# A nanobody against a DNA-binding protein

Our target is a DNA-binding protein, with this sequence: MAETPDVRPVGDLPNEIGKTAARELSVHGITSLEQVARHSRKELLAIHGVGPKAVTILGEALAAQGLDYTGP

Our starting nanobody, numbered sequentially along its chain, is: QVQLQESGGGLVQPGGSLTLSCAASGYTDTILATGWFRQAPGKENEGVAAIGKSVSTGTYADSVKGRFTISRDNAKDTVYLRMNSLKPEDTAIYYCASVVARPGGRARFEYWGQGTQVTVSS

Predicted starting complex, target first:
């Protein structure tokens, strides 16, 4: 079996994170999952309006793209 | 450990439809995302669609957008790939694969099914 195929269609942020989290991420220059993957979980949690639920959902969306946060 | 089993493949005419199923068992609570991949003879493995555990909308390869839909039934630990408007180019072995949560590990599609054949004959 292939070890880890490249599955990286760059995707929009999932709607499940909510409008507030999406707006605040956009204000911080984060509008794609590739950009999310450049940050740690703590860095995103520090953004006003981005809570633990949004960070969890983003982590799942990253995993679906074969990506991950840089760290906790 | 997570075990994945595909089903639903078969022979279909162009323009037809099939739905593939990926049943997960074992430590399924650790699954973060599940994806479908395909490999046609002489070609590299290609990602088709993927969906995260808490996300209702999947992501898709451009070649299948508008024709394929990935969905999830968490009560059955099963992910589906509904394939409509099938073309001969969709002929391949289809695999489901899952990314699991691991402390300190890399996110990658670590667990794979055995594959199910889809053949679209003109």
């Amino acid at each position: 079996m292939a070890e880890t195929p490249d599955v990286r269609p760059v995707g929009d942020l999932p709607n499940e994170i909510g409008k507030t989290a999406a707006r605040e991420l956009s204000v911080h220059g984060i509008t794609s999952l590739e950009q999310v993957a450049r940050h740690s979980r703590k860095e995103l949690l520090a953004i006003h309006g981005v809570g633990p639920k949004a960070v969890t959902i983003l982590g799942e969306a990253l995993a679906a793209q074969g990506l991950d946060y840089t760290g906790p | 450990q997570v075990q994945l089993q595909e089903s639903g493949g078969g022979l279909v005419q162009p323009g037809g439809s099939l739905t593939l199923s990926c049943a997960a068992s074992g430590y399924t609570d650790t699954i973060l995302a599940t994806g479908w991949f395909r490999q046609a003879p002489g070609k590299e493995n290609e990602g088709v669609a993927a969906i995260g555990k808490s996300v209702s909308t999947g992501t898709y390869a451009d070649s299948v957008k508008g024709r394929f839909t990935i969905s999830r039934d968490n009560a059955k630990d099963t992910v589906y790939l509904r394939m409509n408007s099938l073309k001969p180019e969709d002929t391949a072995i289809y695999y489901c694969a899952s990314v699991v949560a691991r402390p300190g590990g890399r996110a990658r599609f670590e667990y794979w099914g055995q594959g199910t054949q889809v053949t679209v004959s003109s």

Every structure and outcome we discuss comes from a model's prediction, and none from an experiment.

## The CDR2 loop

We begin with Lys53Ser/Ser56Thr, both in the binder's CDR2. This mutant is predicted to be about the same in binding as its parent, the starting design. Neither molecule can be placed on the target with confidence, so we have no contacts to compare, and we keep the parent.

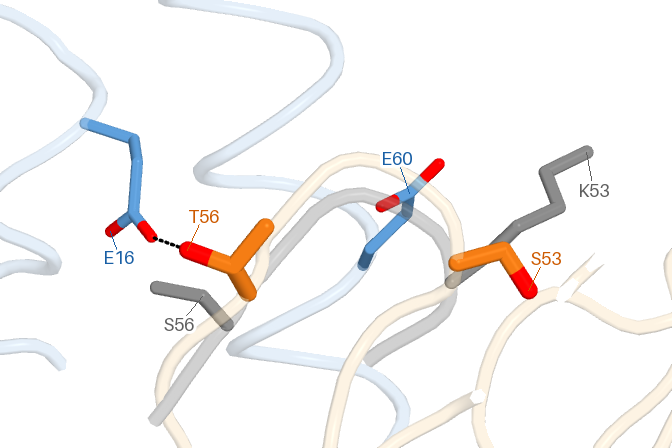
Lys53Ser/Ser56Thr near target Glu16 and Glu60, with old side chains in gray, new ones in orange and target residues in blue. Only one of the repeated predictions is pictured each time, with dashes for its possible hydrogen bonds; some don't hold up in repeat predictions, and the text doesn't count them.

Now take Asp29Ser/Val55Ile, in CDR1 and CDR2. The predicted hold on the target is far tighter. Where the parent has no reliable placement, this mutant docks, with binder Ile55 nestled against target Pro14 and the helix residues Ile57, Glu60 and Ala61. Isoleucine is one carbon larger than valine, and that reach may let it fill this mostly nonpolar patch. Ser29 makes no lasting contact, though we can't divide the credit from this pair alone. The mutant becomes our parent.

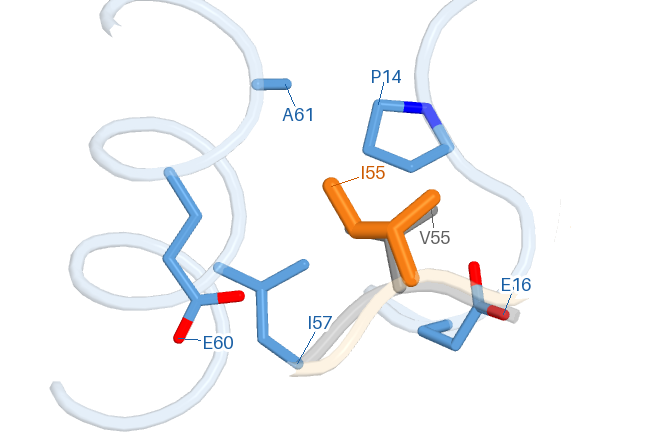
Val55Ile with target Pro14, Glu16, Ile57, Glu60 and Ala61.

Carrying Ser54Lys, next door in CDR2, the binder is predicted to bind far worse than the parent. Ser54 hydrogen-bonds to target Glu60 through both backbone and side chain; with lysine, the model finds no convincing arrangement. You might expect a positive charge to suit a glutamate, but a short hydroxyl at the right distance seems to matter more. We keep serine.

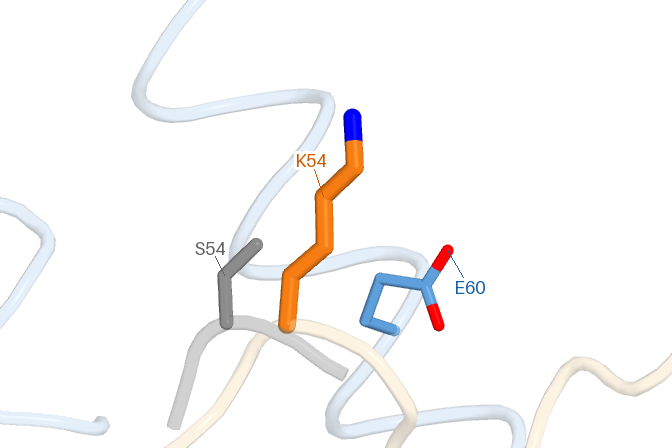
Ser54Lys beside target Glu60.

Ile55Val/Arg108Lys gives a worse binder in the prediction. Of the target residues that Ile55 touches, Val55 keeps only Pro14, letting go of Ile57, Glu60 and Ala61. The backbone hydrogen bond from binder Lys53 to target Glu60 disappears too. Position 108, in CDR3, has no stable contact either way, so suspicion falls on the shorter side chain at 55. The parent stays.

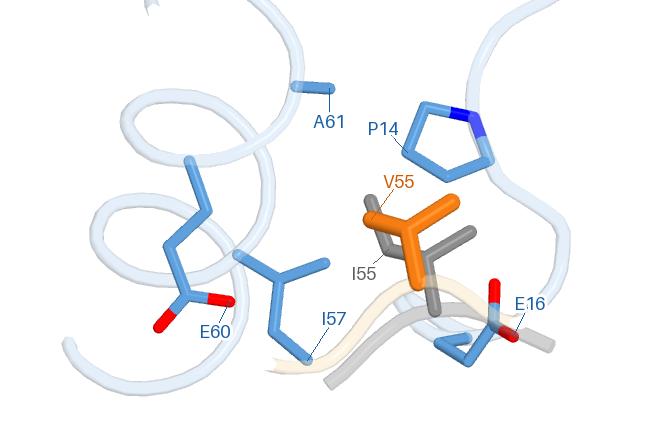
Ile55Val among target Pro14, Glu16, Ile57, Glu60 and Ala61.

## Around the target's Ala63 and Ala64

The Ala50Val mutant is predicted to be a much weaker binder than the parent. Binder Ala50, in CDR2, rests against Ala64 of the target helix, and with valine the docking becomes uncertain. Two alanines in contact bring their backbones close, so there is probably no room for a branched side chain. Alanine stays.

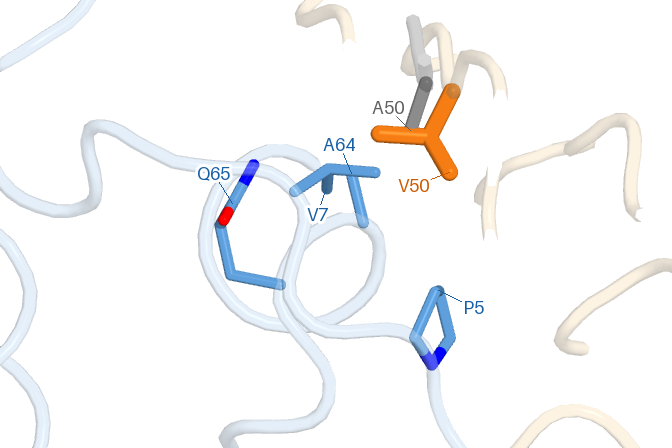
Ala50Val with target Pro5, Val7, Ala64 and Gln65.

With Ala50Glu/Ser54Thr, the modelled hold is much looser. The parent's contacts from Ala50 to target Ala64 and from Ser54 to target Glu60 give way to a complex the model can't settle. Glutamate brings bulk and charge to a small nonpolar contact, while threonine keeps the hydroxyl but adds a methyl. Either could be responsible, and we take neither forward.

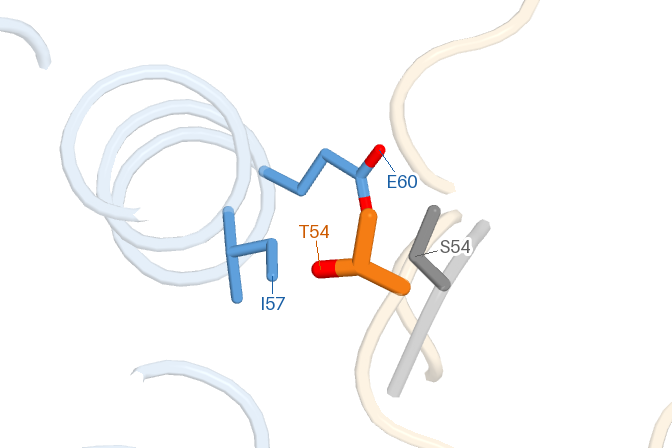
Ser54Thr near target Ile57 and Glu60, with the mutant laid onto the parent's pose.

Carrying Gly52Ser/Phe109Pro, the binder is expected to bind far worse. In the parent, Gly52 of CDR2 grazes target Glu60 and Ala64, and Phe109 of CDR3 leans on Ala64. The mutant has no dependable docking. Serine may crowd the helix, and proline both removes an aromatic ring and constrains the backbone. We can't separate those effects, and we drop the pair.

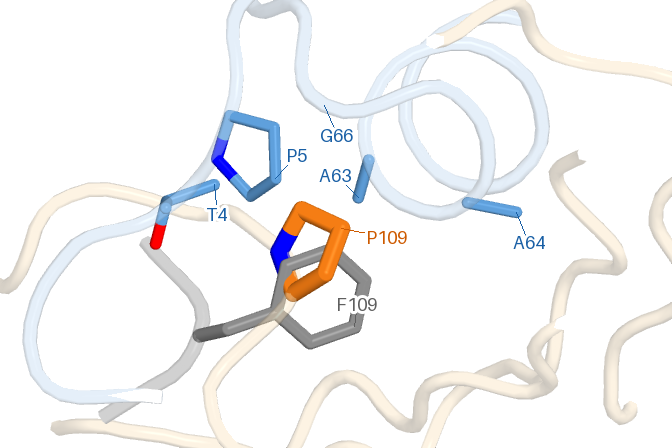
Phe109Pro with target Thr4, Pro5, Ala63, Ala64 and Gly66.

Val99Leu, in CDR3, makes a far worse binder by prediction. Val99 sits against target Ala63, and with leucine the model no longer places the binder reliably. Both side chains are hydrophobic, so this looks like a question of shape: leucine is longer and branches farther out. We keep valine.

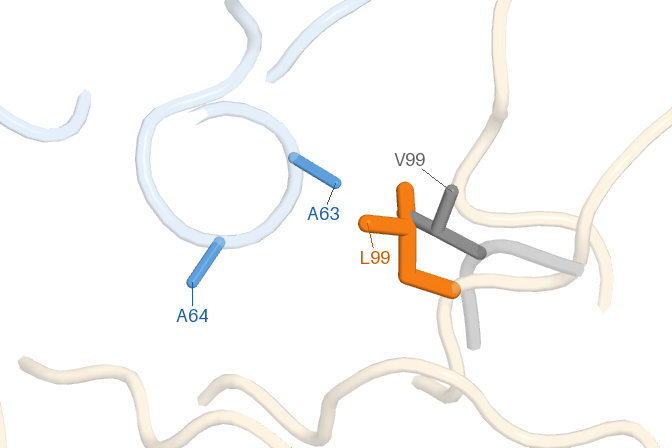
Val99Leu beside target Ala63 and Ala64.

## The flanks of the helix

The Leu32Phe/Arg108Tyr mutant, changed in CDR1 and CDR3, is computed to be a weaker binder than the parent. Leu32 only brushes target Glu60 and Ala63, whereas Phe32 lies firmly against Gly59, Glu60 and Ala63. Tyr108, like the arginine, has no persistent contact. The contacts don't explain this loss, so remember that touching more of the target need not help. The parent stays.

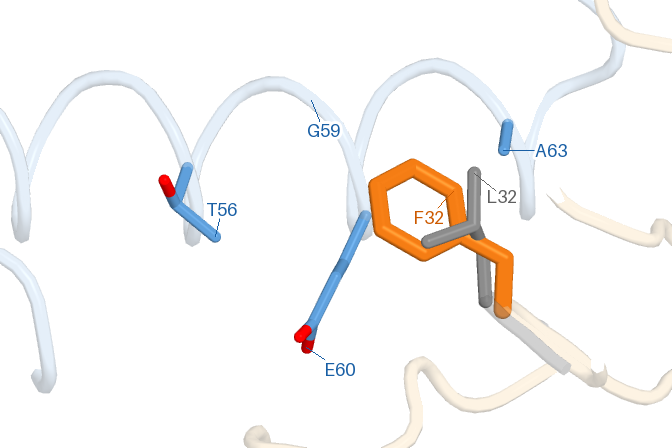
Leu32Phe with target Thr56, Gly59, Glu60 and Ala63.

What about Ile55Val on its own? The predicted hold is far looser. Ile55's contacts with target Pro14, Ile57, Glu60 and Ala61 are replaced by no trustworthy placement at all. This isolates position 55: Ser29 is still present, and it can't sustain the docking without isoleucine. The contacts don't tell us why valine fares less badly alongside Arg108Lys. We keep Ile55.

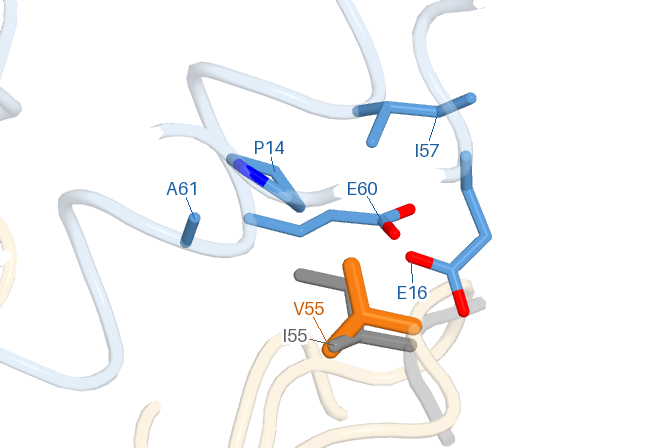
Ile55Val with target Pro14, Glu16, Ile57, Glu60 and Ala61.

Carrying Ala33Glu/Ile55Asn, the binder is predicted to bind much worse. In the parent, Ala33 of CDR1 meets target Ala63 and Ala64, and Ile55 fills its patch beside Pro14; the mutant's position is unresolved. Both mutations put polar groups against largely nonpolar surface, where they would probably shed water without finding good partners. We can't apportion the blame, and we keep neither.

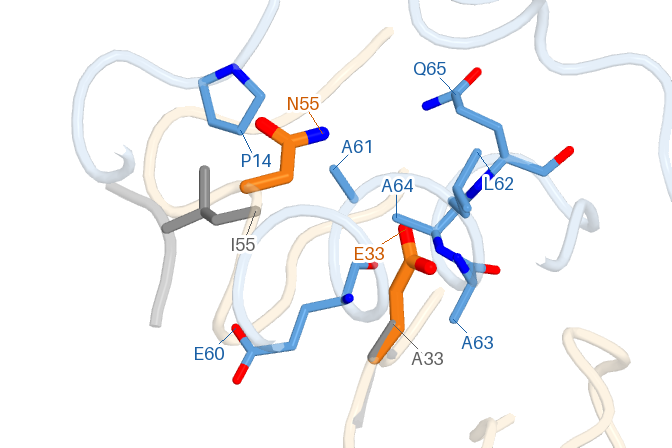
Ala33Glu/Ile55Asn near target Pro14 and Glu60 through Gln65, with the mutant laid onto the parent's pose.

## CDR2 and CDR3 at either end of the site

Lys53His/Arg106Pro yields a better binder in the model. His53 keeps the backbone hydrogen bond to target Glu60 but gives up the lysine's packing against it. In CDR3, Arg106 skims target Asp68, Tyr69 and Thr70, while Pro106 skims only Asp68. The binder shifts on the target, and its Ala107 now rests against Asp68. Proline may hold the loop in a helpful shape, but neither mutation is tested alone. We carry both into the new parent.

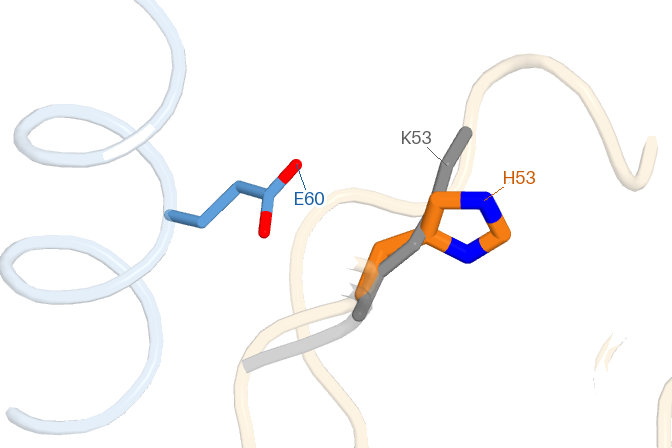
Lys53His beside target Glu60.

The Gly52Ala mutant is predicted to be a far weaker binder than this parent. Gly52 lies just within reach of target Glu60 and Ala64, and adding a single methyl leaves the docking in doubt. Either the gap is too narrow for a side chain, or CDR2 needs a backbone shape that favors glycine. Both readings also fit the earlier mutant with serine here. Glycine stays.

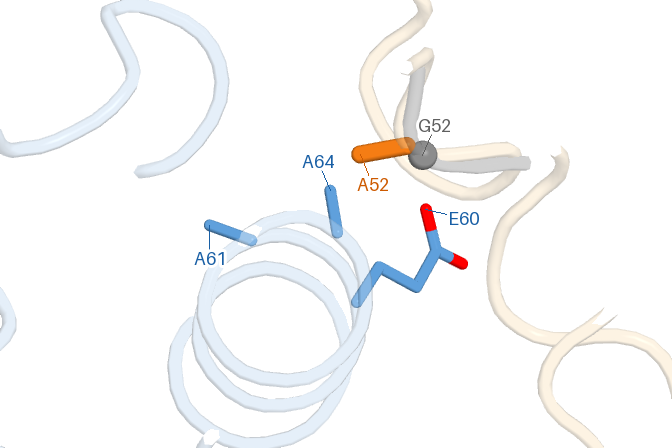
Gly52Ala near target Glu60, Ala61 and Ala64, with the mutant laid onto the parent's pose.

Now consider Ala107Leu, in CDR3. The computed hold on the target is tighter. Ala107 touches target Ala63 and Asp68; Leu107 trades Ala63 for Gly59, Leu62 and Tyr69, while keeping both the contact and the backbone hydrogen bond with Asp68. The larger hydrophobic side chain seems to fill a space between the helix and the following loop.

The neighbors adjust as well. Binder Gly105 gains a backbone hydrogen bond to target Arg41, Leu32 settles against Glu60, and Phe109 against Ala63. Meanwhile, Leu32 leaves Ala63, and Ala33 leaves both Ala63 and Ala64. This mutant is our new parent.

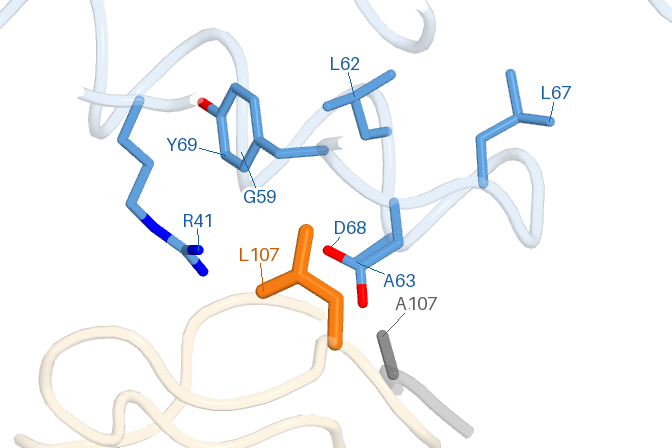
Ala107Leu with target Arg41, Gly59, Leu62, Ala63, Leu67, Asp68 and Tyr69.

## Facing the target's Glu16 and Glu60

Carrying Gly52Asp/Ser56Arg, the binder is expected to bind far worse than the parent. Gly52 lightly touches target Glu60, and Ser56 hydrogen-bonds to target Glu16 through its backbone and side chain. The mutant has no credible placement. Aspartate puts bulk and negative charge near Glu60, where even alanine is poorly tolerated, and arginine may be too long to replace the serine's bond. We drop both without knowing what arginine would do alone.

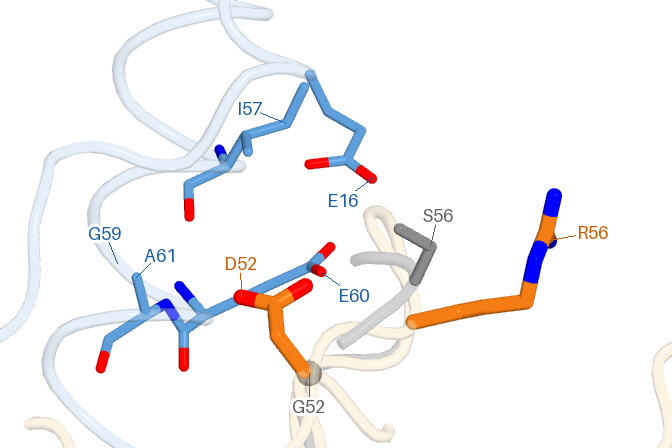
Gly52Asp/Ser56Arg near target Glu16, Ile57, Gly59, Glu60 and Ala61, with the mutant laid onto the parent's pose.

Ser54Asp gives a far worse binder, as modelled. In place of Ser54's hydrogen bonds to target Glu60, we get an uncertain complex. Aspartate normally can't donate a side-chain hydrogen bond, and it would repel the glutamate. But lysine also does badly here, as does the pair containing threonine, so the likely need is for a small, unbranched donor. Serine stays.

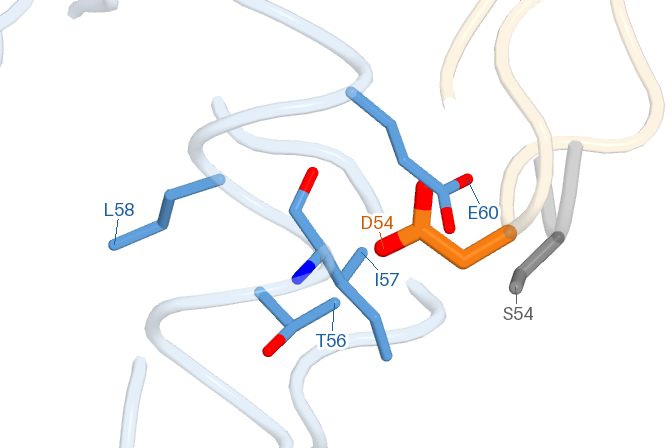
Ser54Asp near target Thr56, Ile57, Leu58 and Glu60, with the mutant laid onto the parent's pose.

The Ala50Trp/His53Leu mutant is predicted to be a much weaker binder than the parent. Ala50 meets target Ala64, and His53's backbone bonds to target Glu60, but the model can't seat the mutant with any assurance. Leucine could in principle make that backbone bond, while tryptophan is enormous for a spot that seems too tight for valine. That points to position 50 without clearing 53, and we keep the parent.

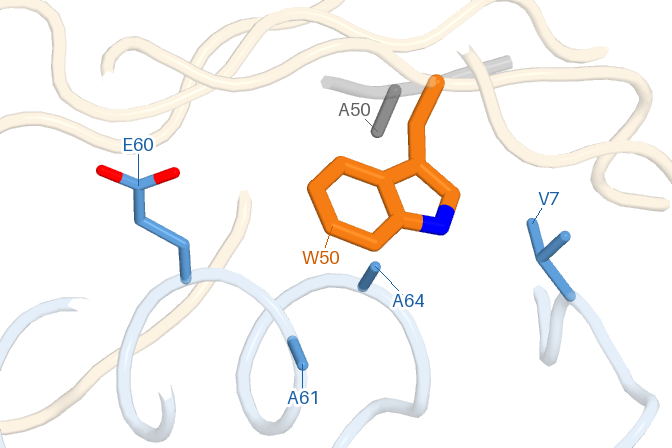
Ala50Trp with target Val7, Glu60, Ala61 and Ala64.

## What the target wants

Our best design carries Asp29Ser/Lys53His/Val55Ile/Arg106Pro/Ala107Leu. It is predicted to bind far better than the starting nanobody, with a confidently modelled interface.

Its sequence is: QVQLQESGGGLVQPGGSLTLSCAASGYTSTILATGWFRQAPGKENEGVAAIGHSISTGTYADSVKGRFTISRDNAKDTVYLRMNSLKPEDTAIYYCASVVARPGGPLRFEYWGQGTQVTVSS

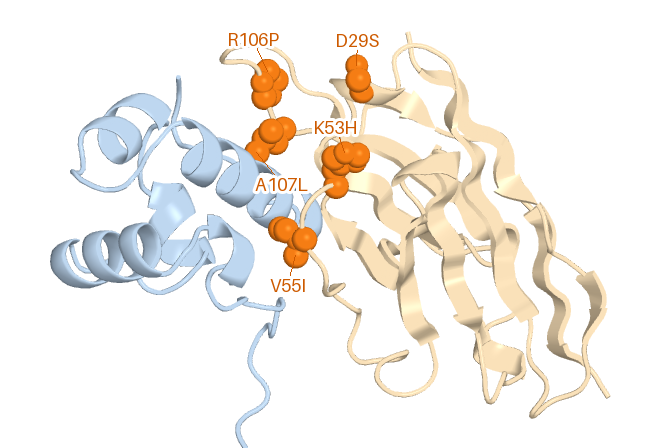
The whole final complex, with the target in pale blue, the binder in pale orange and the side chains that differ from the start as orange spheres.

The predictions favor a binder with a hydrophobic anchor on each side of the helix around target Glu60. Binder Ile55 fills the patch formed by target Pro14, Glu16, Ile57, Glu60 and Ala61, where valine appears too short. Binder Leu107 reaches target Gly59, Leu62, Asp68 and Tyr69, and does better than alanine.

They also favor close, short-range hydrogen bonds. Binder Ser54 and the backbone of His53 engage target Glu60, Ser56 engages Glu16, and the backbones of Gly105 and Leu107 engage Arg41 and Asp68. Binder Thr59, which we never vary, bonds to the backbone of target Ala64 and rests against Gln65.

Along the helix itself, the predictions favor a close fit: glycine at binder position 52, alanine at 50 and valine at 99, with Leu32 against target Glu60 and Phe109 against Ala63. They argue against enlarging positions 50, 52 or 99, against shortening Ile55, and against putting either charge at 54, however inviting the target's glutamate looks.